The target is the CRISPR-associated protein Csb2 from Nitrospirillum amazonense.

Target sequence: MDGSASVMQPEVAPRPAGDALVFGIMAASRPLSRDRLTVLRAVRAALMSLARTADGGVLPLFSGHGEGPGPARPGDHRHVYIAALDDDGDGRLDQILVMAPWRVDRGVAPTDDNRADFARVTGRLALVRAGAAGVLTLAPPLPLPGERGRVWLSRTPYRPTRHPAKGADAATFVVEDVRRECARRGLPAPSGAQPLMIRPGPRGGLSARLCLSFTEPVAGPLLLGRDAHRGGGLFSASVPLD

Starting minibinder sequence: MKTFTEEELEVVLAEAQSLHPEIDFDLVNVPRGGGLYTVPALTFKGEVPKESIERVKETVKRLLAR

Co-folded model of the target and the binder:
Amino acid sequence: MDGSASVMQPEVAPRPAGDALVFGIMAASRPLSRDRLTVLRAVRAALMSLARTADGGVLPLFSGHGEGPGPARPGDHRHVYIAALDDDGDGRLDQILVMAPWRVDRGVAPTDDNRADFARVTGRLALVRAGAAGVLTLAPPLPLPGERGRVWLSRTPYRPTRHPAKGADAATFVVEDVRRECARRGLPAPSGAQPLMIRPGPRGGLSARLCLSFTEPVAGPLLLGRDAHRGGGLFSASVPLD
Amino acid sequence: MKTFTEEELEVVLAEAQSLHPEIDFDLVNVPRGGGLYTVPALTFKGEVPKESIERVKETVKRLLAR
């Protein structure tokens, strides 16, 4: 193994720890929350640019294209998850989350190469040109704080992975869909799934905020549903006071 | 087991936040018993030491018990 000494020095301090990372957006460059989708596209493009291989391709870990001889399977969760959050509530995005697939999907196991690729690419993410949303300057990444709990609340809205049958009850459909999604992710079956709010989605379908309960504590991050790779369906652990 | 309105939780939250200004948290109702009732629950933002979580829990439980 021969890594260039000059290549390694800029990424050593502050070395990203682990496989779920938070990048603070420097205050002078924080985009408006309404530009979230534009920002997410730009972050994905920046990661893909950093993930280019010598042969002109892009590492599947960041592109989402399947590996091996067959076509990529629908619902393949073998690529990174990205979220853009207004965590301090001021109407501007202040954090970018980048999470390895094996940290979000229990059915995905990392390889040594995947871990090295994740660390190398995310360690170089510092500046993101997001068009009309501006140029984002990112702080060095920190580990995503650990969450563990039995009760989880939607932090971003959940989008079902399927479309309801005509005439289906929305609450029943969303509960069934999120239970199926938990199973696909290798999570325990929820002991409860309670819709807190259900609304029509932007182009049809449903958008929901949920409370999920588990018999035993589950380790986060929990990121479920159709928009999970773009930070939809993110949940926060709660500490019940009973 | 007492249930609390959203308005009661907002008052308790404001008081608890004034006592712990360095900790970022929220106080909400979560369903119990398959949705038949609710209990108060805390959510925390950022990295919060376990000791700080326990201090906030103690404060909020005390305020709710009044």
């Amino acid at each position: 193994m021969d890594g260039s000494a000059s290549v390694m020095q800029p990424e050593v301090a502050p070395r990203p720890a682990g496989d779920a990372l938070v990048f603070g957006i420097m205050a002078a460059s924080r985009p408006l929350s309404r530009d979230r989708l534009t920002v997410l596209r730009a972050v994905r493009a920046a990661l893909m640019s950093l993930a280019r291989t010598a042969d002109g391709g892009v590492l599947p870990l960041f592109s989402g294209h399947g590996e091996g001889p067959g076509p990529a399977r629908p619902g393949d969760h073998r690529h990174v998850y990205i979220a853009a959050l207004d965590d301090d509530g001021d109407g501007r995005l202040d954090q970018i989350l980048v999470m390895a697939p094996w940290r979000v999907d229990r059915g995905v196991a990392p390889t040594d190469d995947n871990r090295a690729d994740f660390a190398r690419v995310t360690g170089r993410l510092a500046l993101v040109r997001a068009g009309a949303a501006g140029v984002l300057t990112l702080a060095p990444p920190l580990p995503l704080p650990g969450e563990r709990g039995r009760v989880w609340l939607s932090r971003t809205p959940y989008r079902p992975t399927r479309h309801p049958a005509k005439g289906a009850d929305a609450a029943t459909f969303v509960v069934e869909d999120v239970r199926r999604e938990c199973a696909r992710r290798g999570l325990p079956a929820p002991s409860g799934a309670q819709p807190l709010m259900i609304r029509p989605g932007p182009r049809g379908g449903l958008s929901a905020r949920l409370c999920l309960s588990f018999t035993e504590p589950v380790a986060g991050p929990l990121l479920l549903g159709r928009d999970a790779h773009r930070g939809g369906g993110l949940f926060s652990a709660s500490v019940p006071l009973d | 087991m007492k249930t609390f309105t959203e308005e009661e939780l907002e008052v308790v939250l404001a008081e608890a936040q004034s006592l712990h200004p360095e900790i970022d948290f929220d106080l909400v109702n979560v369903p119990r018993g398959g949705g038949l009732y609710t209990v108060p629950a805390l959510t925390f933002k950022g990295e919060v030491p376990k000791e700080s979580i326990e201090r906030v829990k103690e404060t909020v439980k005390r305020l709710l018990a009044r």

All structures and outcomes here are computed predictions, and none has been confirmed by experiment.

## Trial 1: Position 43

Introduced into the starting binder, p.Thr43Ile is a predicted improvement for binding. Position 43 lies in the binder's second strand, and both side chains rest against the target's Ser238. Isoleucine keeps threonine's branched shape but is larger and has no hydroxyl, so it may cover this surface better.

Elsewhere, the binder's Pro31 gains contact with the target's Leu196, while its Lys45 stops packing against the target's Asp87 but keeps a hydrogen bond to that residue's backbone. This variant becomes the current lead.

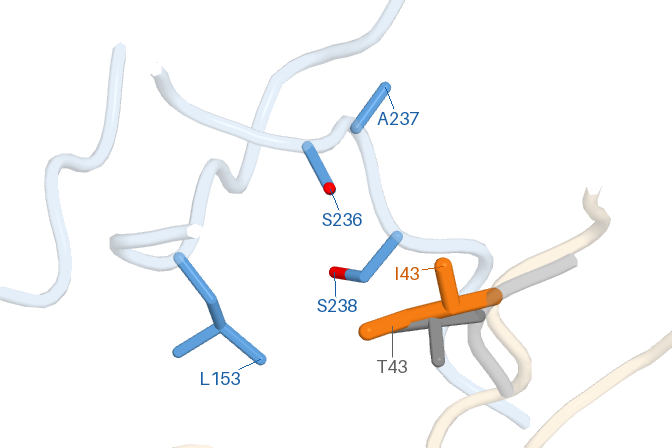
The p.Thr43Ile replacement near the target's Leu153, Ser236, Ala237 and Ser238, with the old side chain gray, the new one orange and target residues blue. Each close-up shows one of several predicted models, with close polar atoms joined by dashes; the text follows the consensus of the predictions, so the two can differ.

## Trial 2: Position 45

The predicted affinity of the p.Lys45Tyr variant comes out far behind the current lead's. Tyrosine at this second-strand position lies against the target's Asp87 and Arg155, but lysine's hydrogen bond to the Asp87 backbone is gone. A rigid, neutral ring may suit this acidic spot less than a flexible, positive chain.

Other contacts shift too. The target's Leu153 trades the binder's Val30 for Val28 and Ile43, and its Asp242 loses both Arg32 and Val39. The lead keeps Lys45.

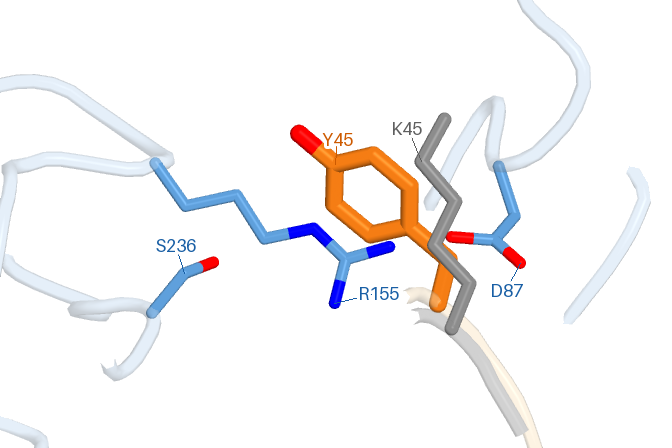
The p.Lys45Tyr replacement with the target's Asp87, Arg155 and Ser236.

## Trial 3: Positions 35 and 47

For p.Gly35His/p.Glu47Ser, modelled affinity is much lower than for the current lead. Both positions are in binder loops. Histidine settles against the target's Gln194, which glycine only grazed, while serine skims the target's Pro145 much as glutamate did.

Farther away, the binder's Pro40 loses its backbone hydrogen bond to the target's Leu241, and Arg32 and Val39 let go of the target's Asp242. Removing a flexible glycine might strain the loop, but either replacement could be responsible, and neither is kept.

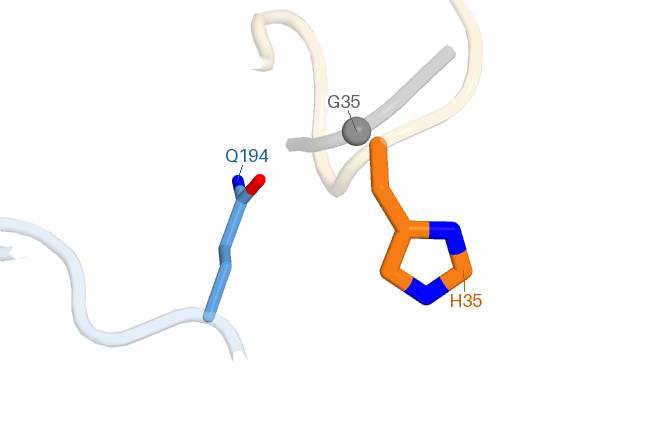
The p.Gly35His replacement beside the target's Gln194.

## Trial 4: Position 40

Swapped into the current lead, p.Pro40Gln is predicted to impair binding severely. In the lead, this second-strand proline makes a backbone-to-backbone hydrogen bond with the target's Leu241. The variant cannot be placed reliably on the target, so glutamine's contacts are unknown.

Glutamine could in principle offer the same backbone carbonyl, which suggests that proline's ring matters for holding the strand in shape. Pro40 stays.

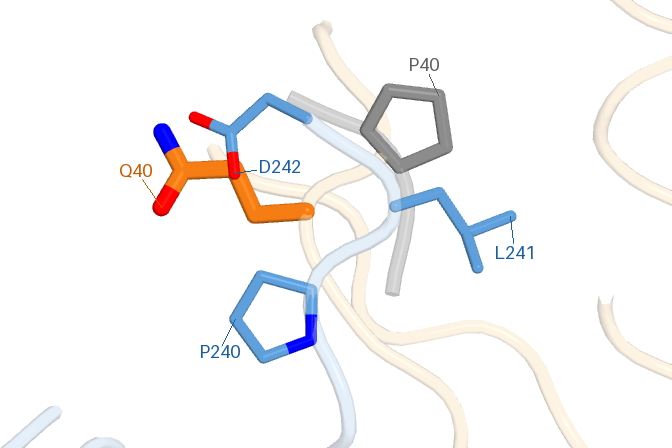
The p.Pro40Gln variant laid onto the earlier design's pose, with the target's Pro240, Leu241 and Asp242.

## Trial 5: Positions 28 and 41

Introduced together, p.Val28Leu/p.Ala41Leu are a major setback for predicted binding. In the current lead, first-strand Val28 just brushes the target's Leu153, and second-strand Ala41 sits against the target's Pro240.

With both enlarged, no dependable binding arrangement emerges. Leucine may be too big for the space alanine occupies, or may suit the first strand less than valine does. The pair is dropped without revealing which matters.

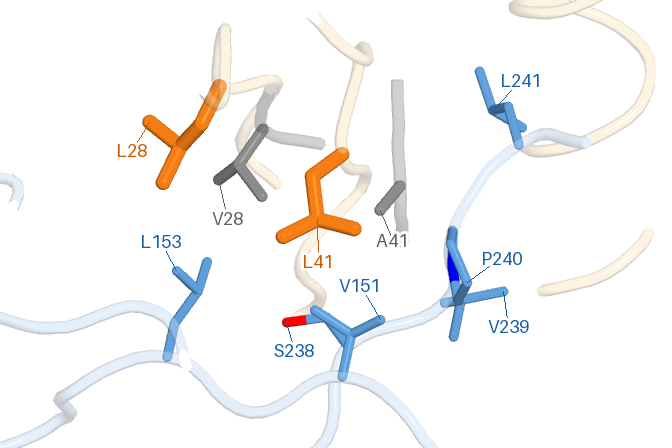
The p.Val28Leu/p.Ala41Leu replacements with the target's Val151, Leu153 and Ser238 through Leu241.

## Trial 6: Positions 45 and 47

Set against the current lead, the p.Lys45Val/p.Glu47Asn variant falls far behind in computed affinity, and its position on the target is uncertain. Valine lacks the reach and the amino group of the lysine that bonds to the backbone of the target's Asp87. The binder's Glu47 had only a glancing contact with the target's Pro145.

Losing lysine is a plausible cause, consistent with the tyrosine result, though asparagine could contribute. The lead is unchanged.

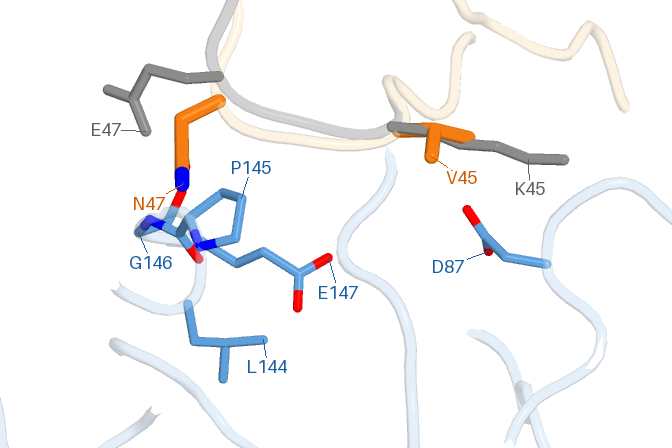
The p.Lys45Val/p.Glu47Asn variant laid onto the earlier design's pose, with the target's Asp87 and Leu144 through Glu147.

## Trial 7: Positions 20 and 24

With p.His20Phe/p.Asp24Ser, predicted affinity is higher than for the current lead. Position 20 is in a binder loop and position 24 in the first strand, and neither makes a consistent contact with the target before or after.

The contacts therefore do not explain the gain. A more hydrophobic ring or the removal of a negative charge might steady the binder's own fold, but neither can be credited separately. Both replacements join Ile43 in the new lead.

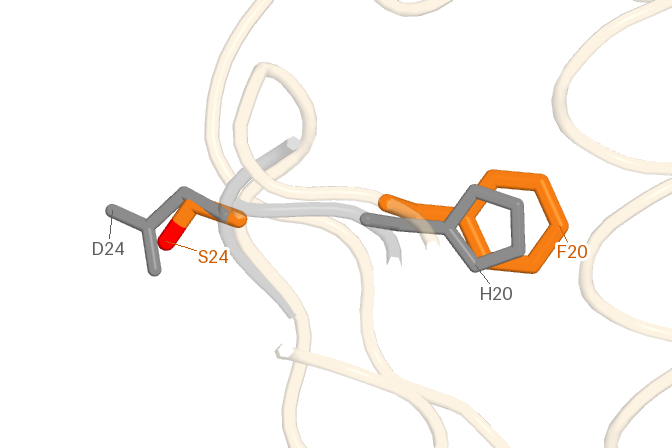
The p.His20Phe/p.Asp24Ser replacements, with no target residue close enough to be drawn.

## Trial 8: Positions 1 and 38

Swapped into the current lead, p.Met1His/p.Thr38Met sharply weakens modelled binding and leaves the complex poorly defined. Neither the binder's N-terminal Met1 nor its second-strand Thr38 has a lasting hold on the target, so no lost contact accounts for this.

Threonine favors strands, and replacing it just ahead of the binder's contact residues Val39 and Pro40 might unsettle them. That remains a guess, and both replacements are discarded.

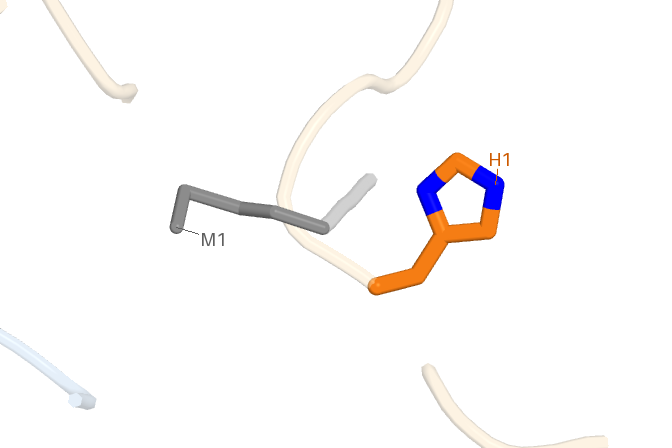
The p.Met1His replacement in the variant laid onto the earlier design's pose, with no target residue near enough to show.

## Trial 9: Positions 28 and 46

Introduced into this binder, p.Val28Tyr/p.Gly46Asn is a large predicted setback. Tyrosine in the first strand makes fuller contact with the target's Leu153 than valine did. Asparagine, in the loop after the second strand, loses glycine's faint contact with the target's Pro145.

The added packing does not rescue the pair. The ring may be awkward here, or the loop may need glycine's flexibility. The current lead retains Val28 and Gly46.

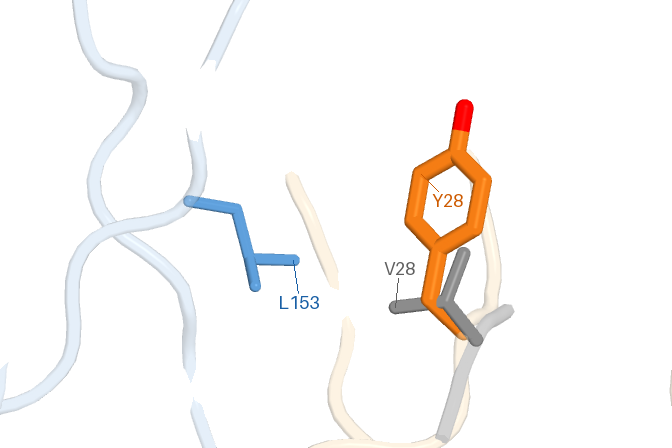
The p.Val28Tyr replacement beside the target's Leu153.

## Trial 10: Positions 27 and 42

The expected affinity of the p.Leu27Val/p.Leu42Trp variant trails the current lead's by a wide margin. First-strand Leu27 only grazes the target's Leu241. Second-strand Leu42 lies against that same residue and shares a backbone hydrogen bond with the target's Val239.

The variant has no trustworthy placement on the target. Tryptophan's bulk could force the paired backbones apart, although shortening residue 27 might also disturb the binder's fold. Both leucines stay.

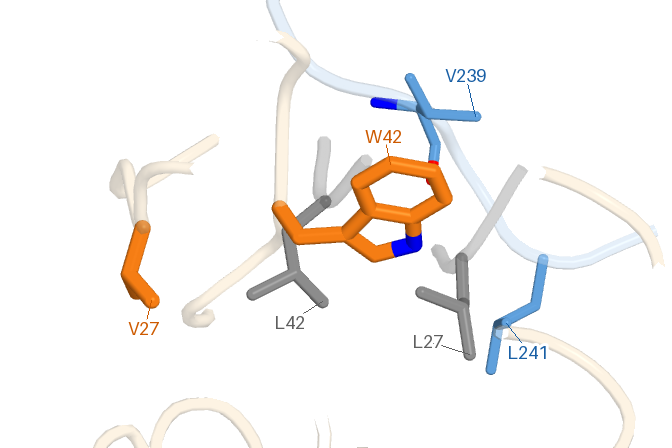
The p.Leu27Val/p.Leu42Trp replacements with the target's Val239 and Leu241.

## Trial 11: Position 50

For p.Lys50Glu, computed affinity is similar to the current lead's. This position in the binder's second helix makes no regular contact with the target as either lysine or glutamate, which probably explains why reversing its charge matters so little. The replacement is not carried forward.

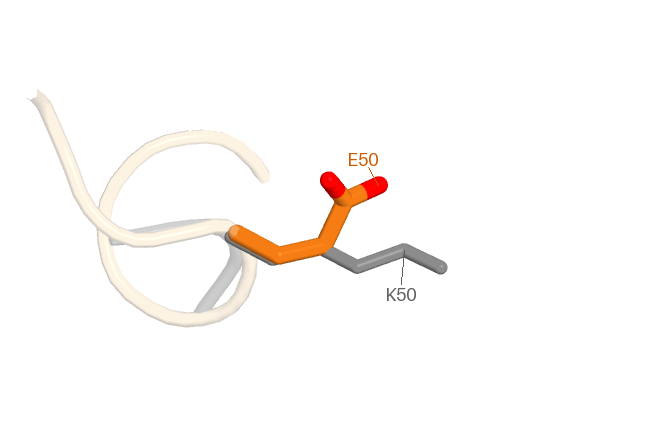
The p.Lys50Glu replacement, with no target residue within drawing range.

## Trial 12: Position 42

Swapped into the current lead, p.Leu42Met is predicted to impair binding. Methionine preserves leucine's backbone bond to the target's Val239 and its contact with the target's Leu241, but the surroundings change. The binder's Pro40 now leans on Leu241 without hydrogen bonding to it, Arg32 stops packing against the target's Pro240, and Val39 leaves the target's Asp242.

New contacts, including a hydrogen bond from the binder's Lys57 to the Pro240 backbone, do not compensate. Leucine's compact, branched shape seems to seat the strand better than a longer, more flexible chain, and Leu42 remains.

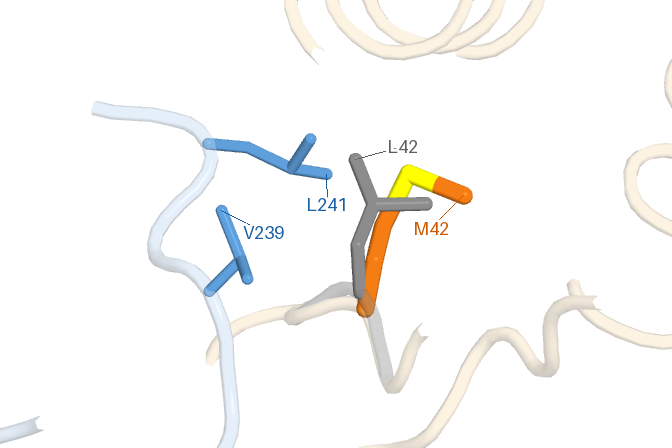
The p.Leu42Met replacement with the target's Val239 and Leu241.

## Trial 13: Positions 32 and 57

Introduced into this binder, p.Arg32Gly/p.Lys57Phe is about neutral for predicted binding. Glycine gives up the first-strand arginine's contact with the target's Pro240 and its salt bridge to the target's Asp242. In the second helix, phenylalanine covers the target's Val239 and Leu241 as lysine did, and the binder's Val39 also reaches Leu241.

Either the salt bridge contributes little or the extra hydrophobic packing offsets its loss. The current lead stays as it is.

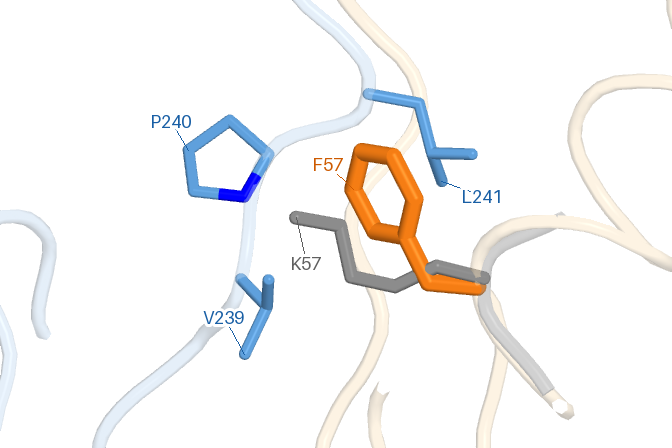
The p.Lys57Phe replacement with the target's Val239, Pro240 and Leu241.

## Trial 14: Positions 43 and 47

The modelled affinity of the p.Ile43Val/p.Glu47Arg variant comes out far behind the current lead's, with no clear binding geometry. Valine shortens the side chain that meets the target's Ser238. Arginine reverses the charge of a loop residue that lightly touched the target's Pro145 and Gly146.

Every variant that replaces the binder's Glu47 has fared badly, but always with a second replacement, so its role is unresolved. Neither change is adopted.

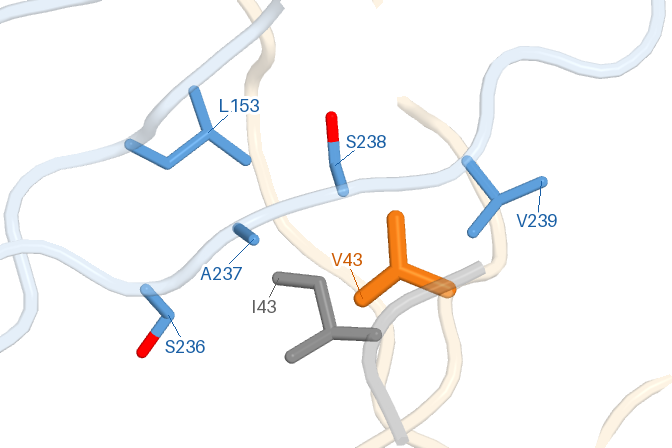
The p.Ile43Val replacement in the variant laid onto the earlier design's pose, with the target's Leu153 and Ser236 through Val239.

## Trial 15: Position 43

With p.Ile43Thr, predicted affinity is lower than for the current lead. The restored threonine still meets the target's Ser238, so the contact partner alone does not explain the difference. The result mirrors the first trial, now with Phe20 and Ser24 in the binder, and supports a preference for the larger, nonpolar isoleucine, which stays.

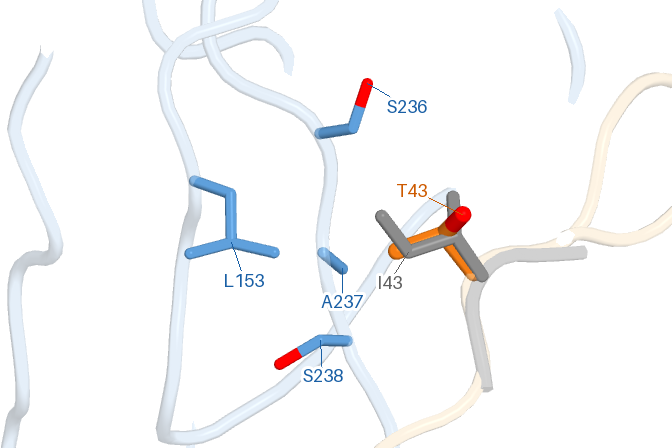
The p.Ile43Thr replacement with the target's Leu153, Ser236, Ala237 and Ser238.

## What the target asks of a binder

The best design overall is the lead from trial 7, carrying p.His20Phe/p.Asp24Ser/p.Thr43Ile. Its interface is modelled with confidence, and it is predicted to bind far better than the starting binder.

Final sequence: MKTFTEEELEVVLAEAQSLFPEISFDLVNVPRGGGLYTVPALIFKGEVPKESIERVKETVKRLLAR

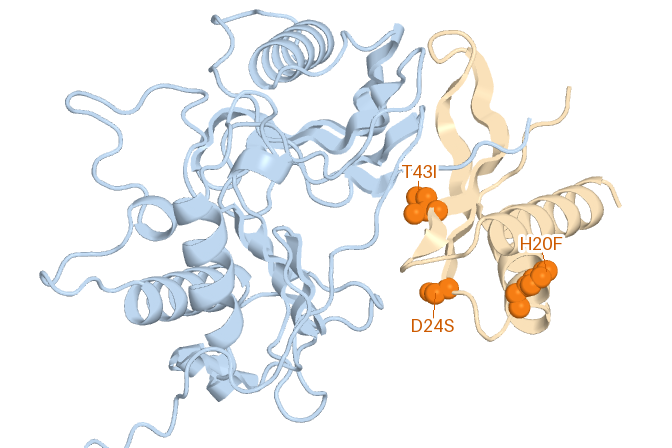
The whole final complex, with the target pale blue, the binder pale orange and side chains that differ from the start as orange spheres.

The predictions favor a binder strand that pairs with the target's C-terminal stretch, with backbone hydrogen bonds from Pro40 to the target's Leu241 and from Leu42 to the target's Val239. Along this strand they prefer proline at 40, leucine at 42, isoleucine at 43 and lysine at 45, which reaches the backbone of the target's Asp87. A small residue at 41, facing the target's Pro240, looks prudent.

Nonpolar surface completes the modelled interface. The binder's Phe44, Lys57, Val60 and Lys61 gather around the target's Val239 and Leu241, while Val30 meets the target's Val151 and Leu153, and Pro31 its Gln194, Leu196 and Cys211. The binder's Arg32 salt bridge appears dispensable, at least alongside Phe57. Away from the interface, Phe20 and Ser24 are favored as a pair.

The predictions argue against replacing the binder's Pro40, Leu42 or Lys45 with the residues tried here. Paired replacements also suggest caution about added bulk at 28 and 41, and about altering Gly35, Gly46 or Glu47. Above all, they discourage gaining a side-chain contact at the expense of the backbone pairing.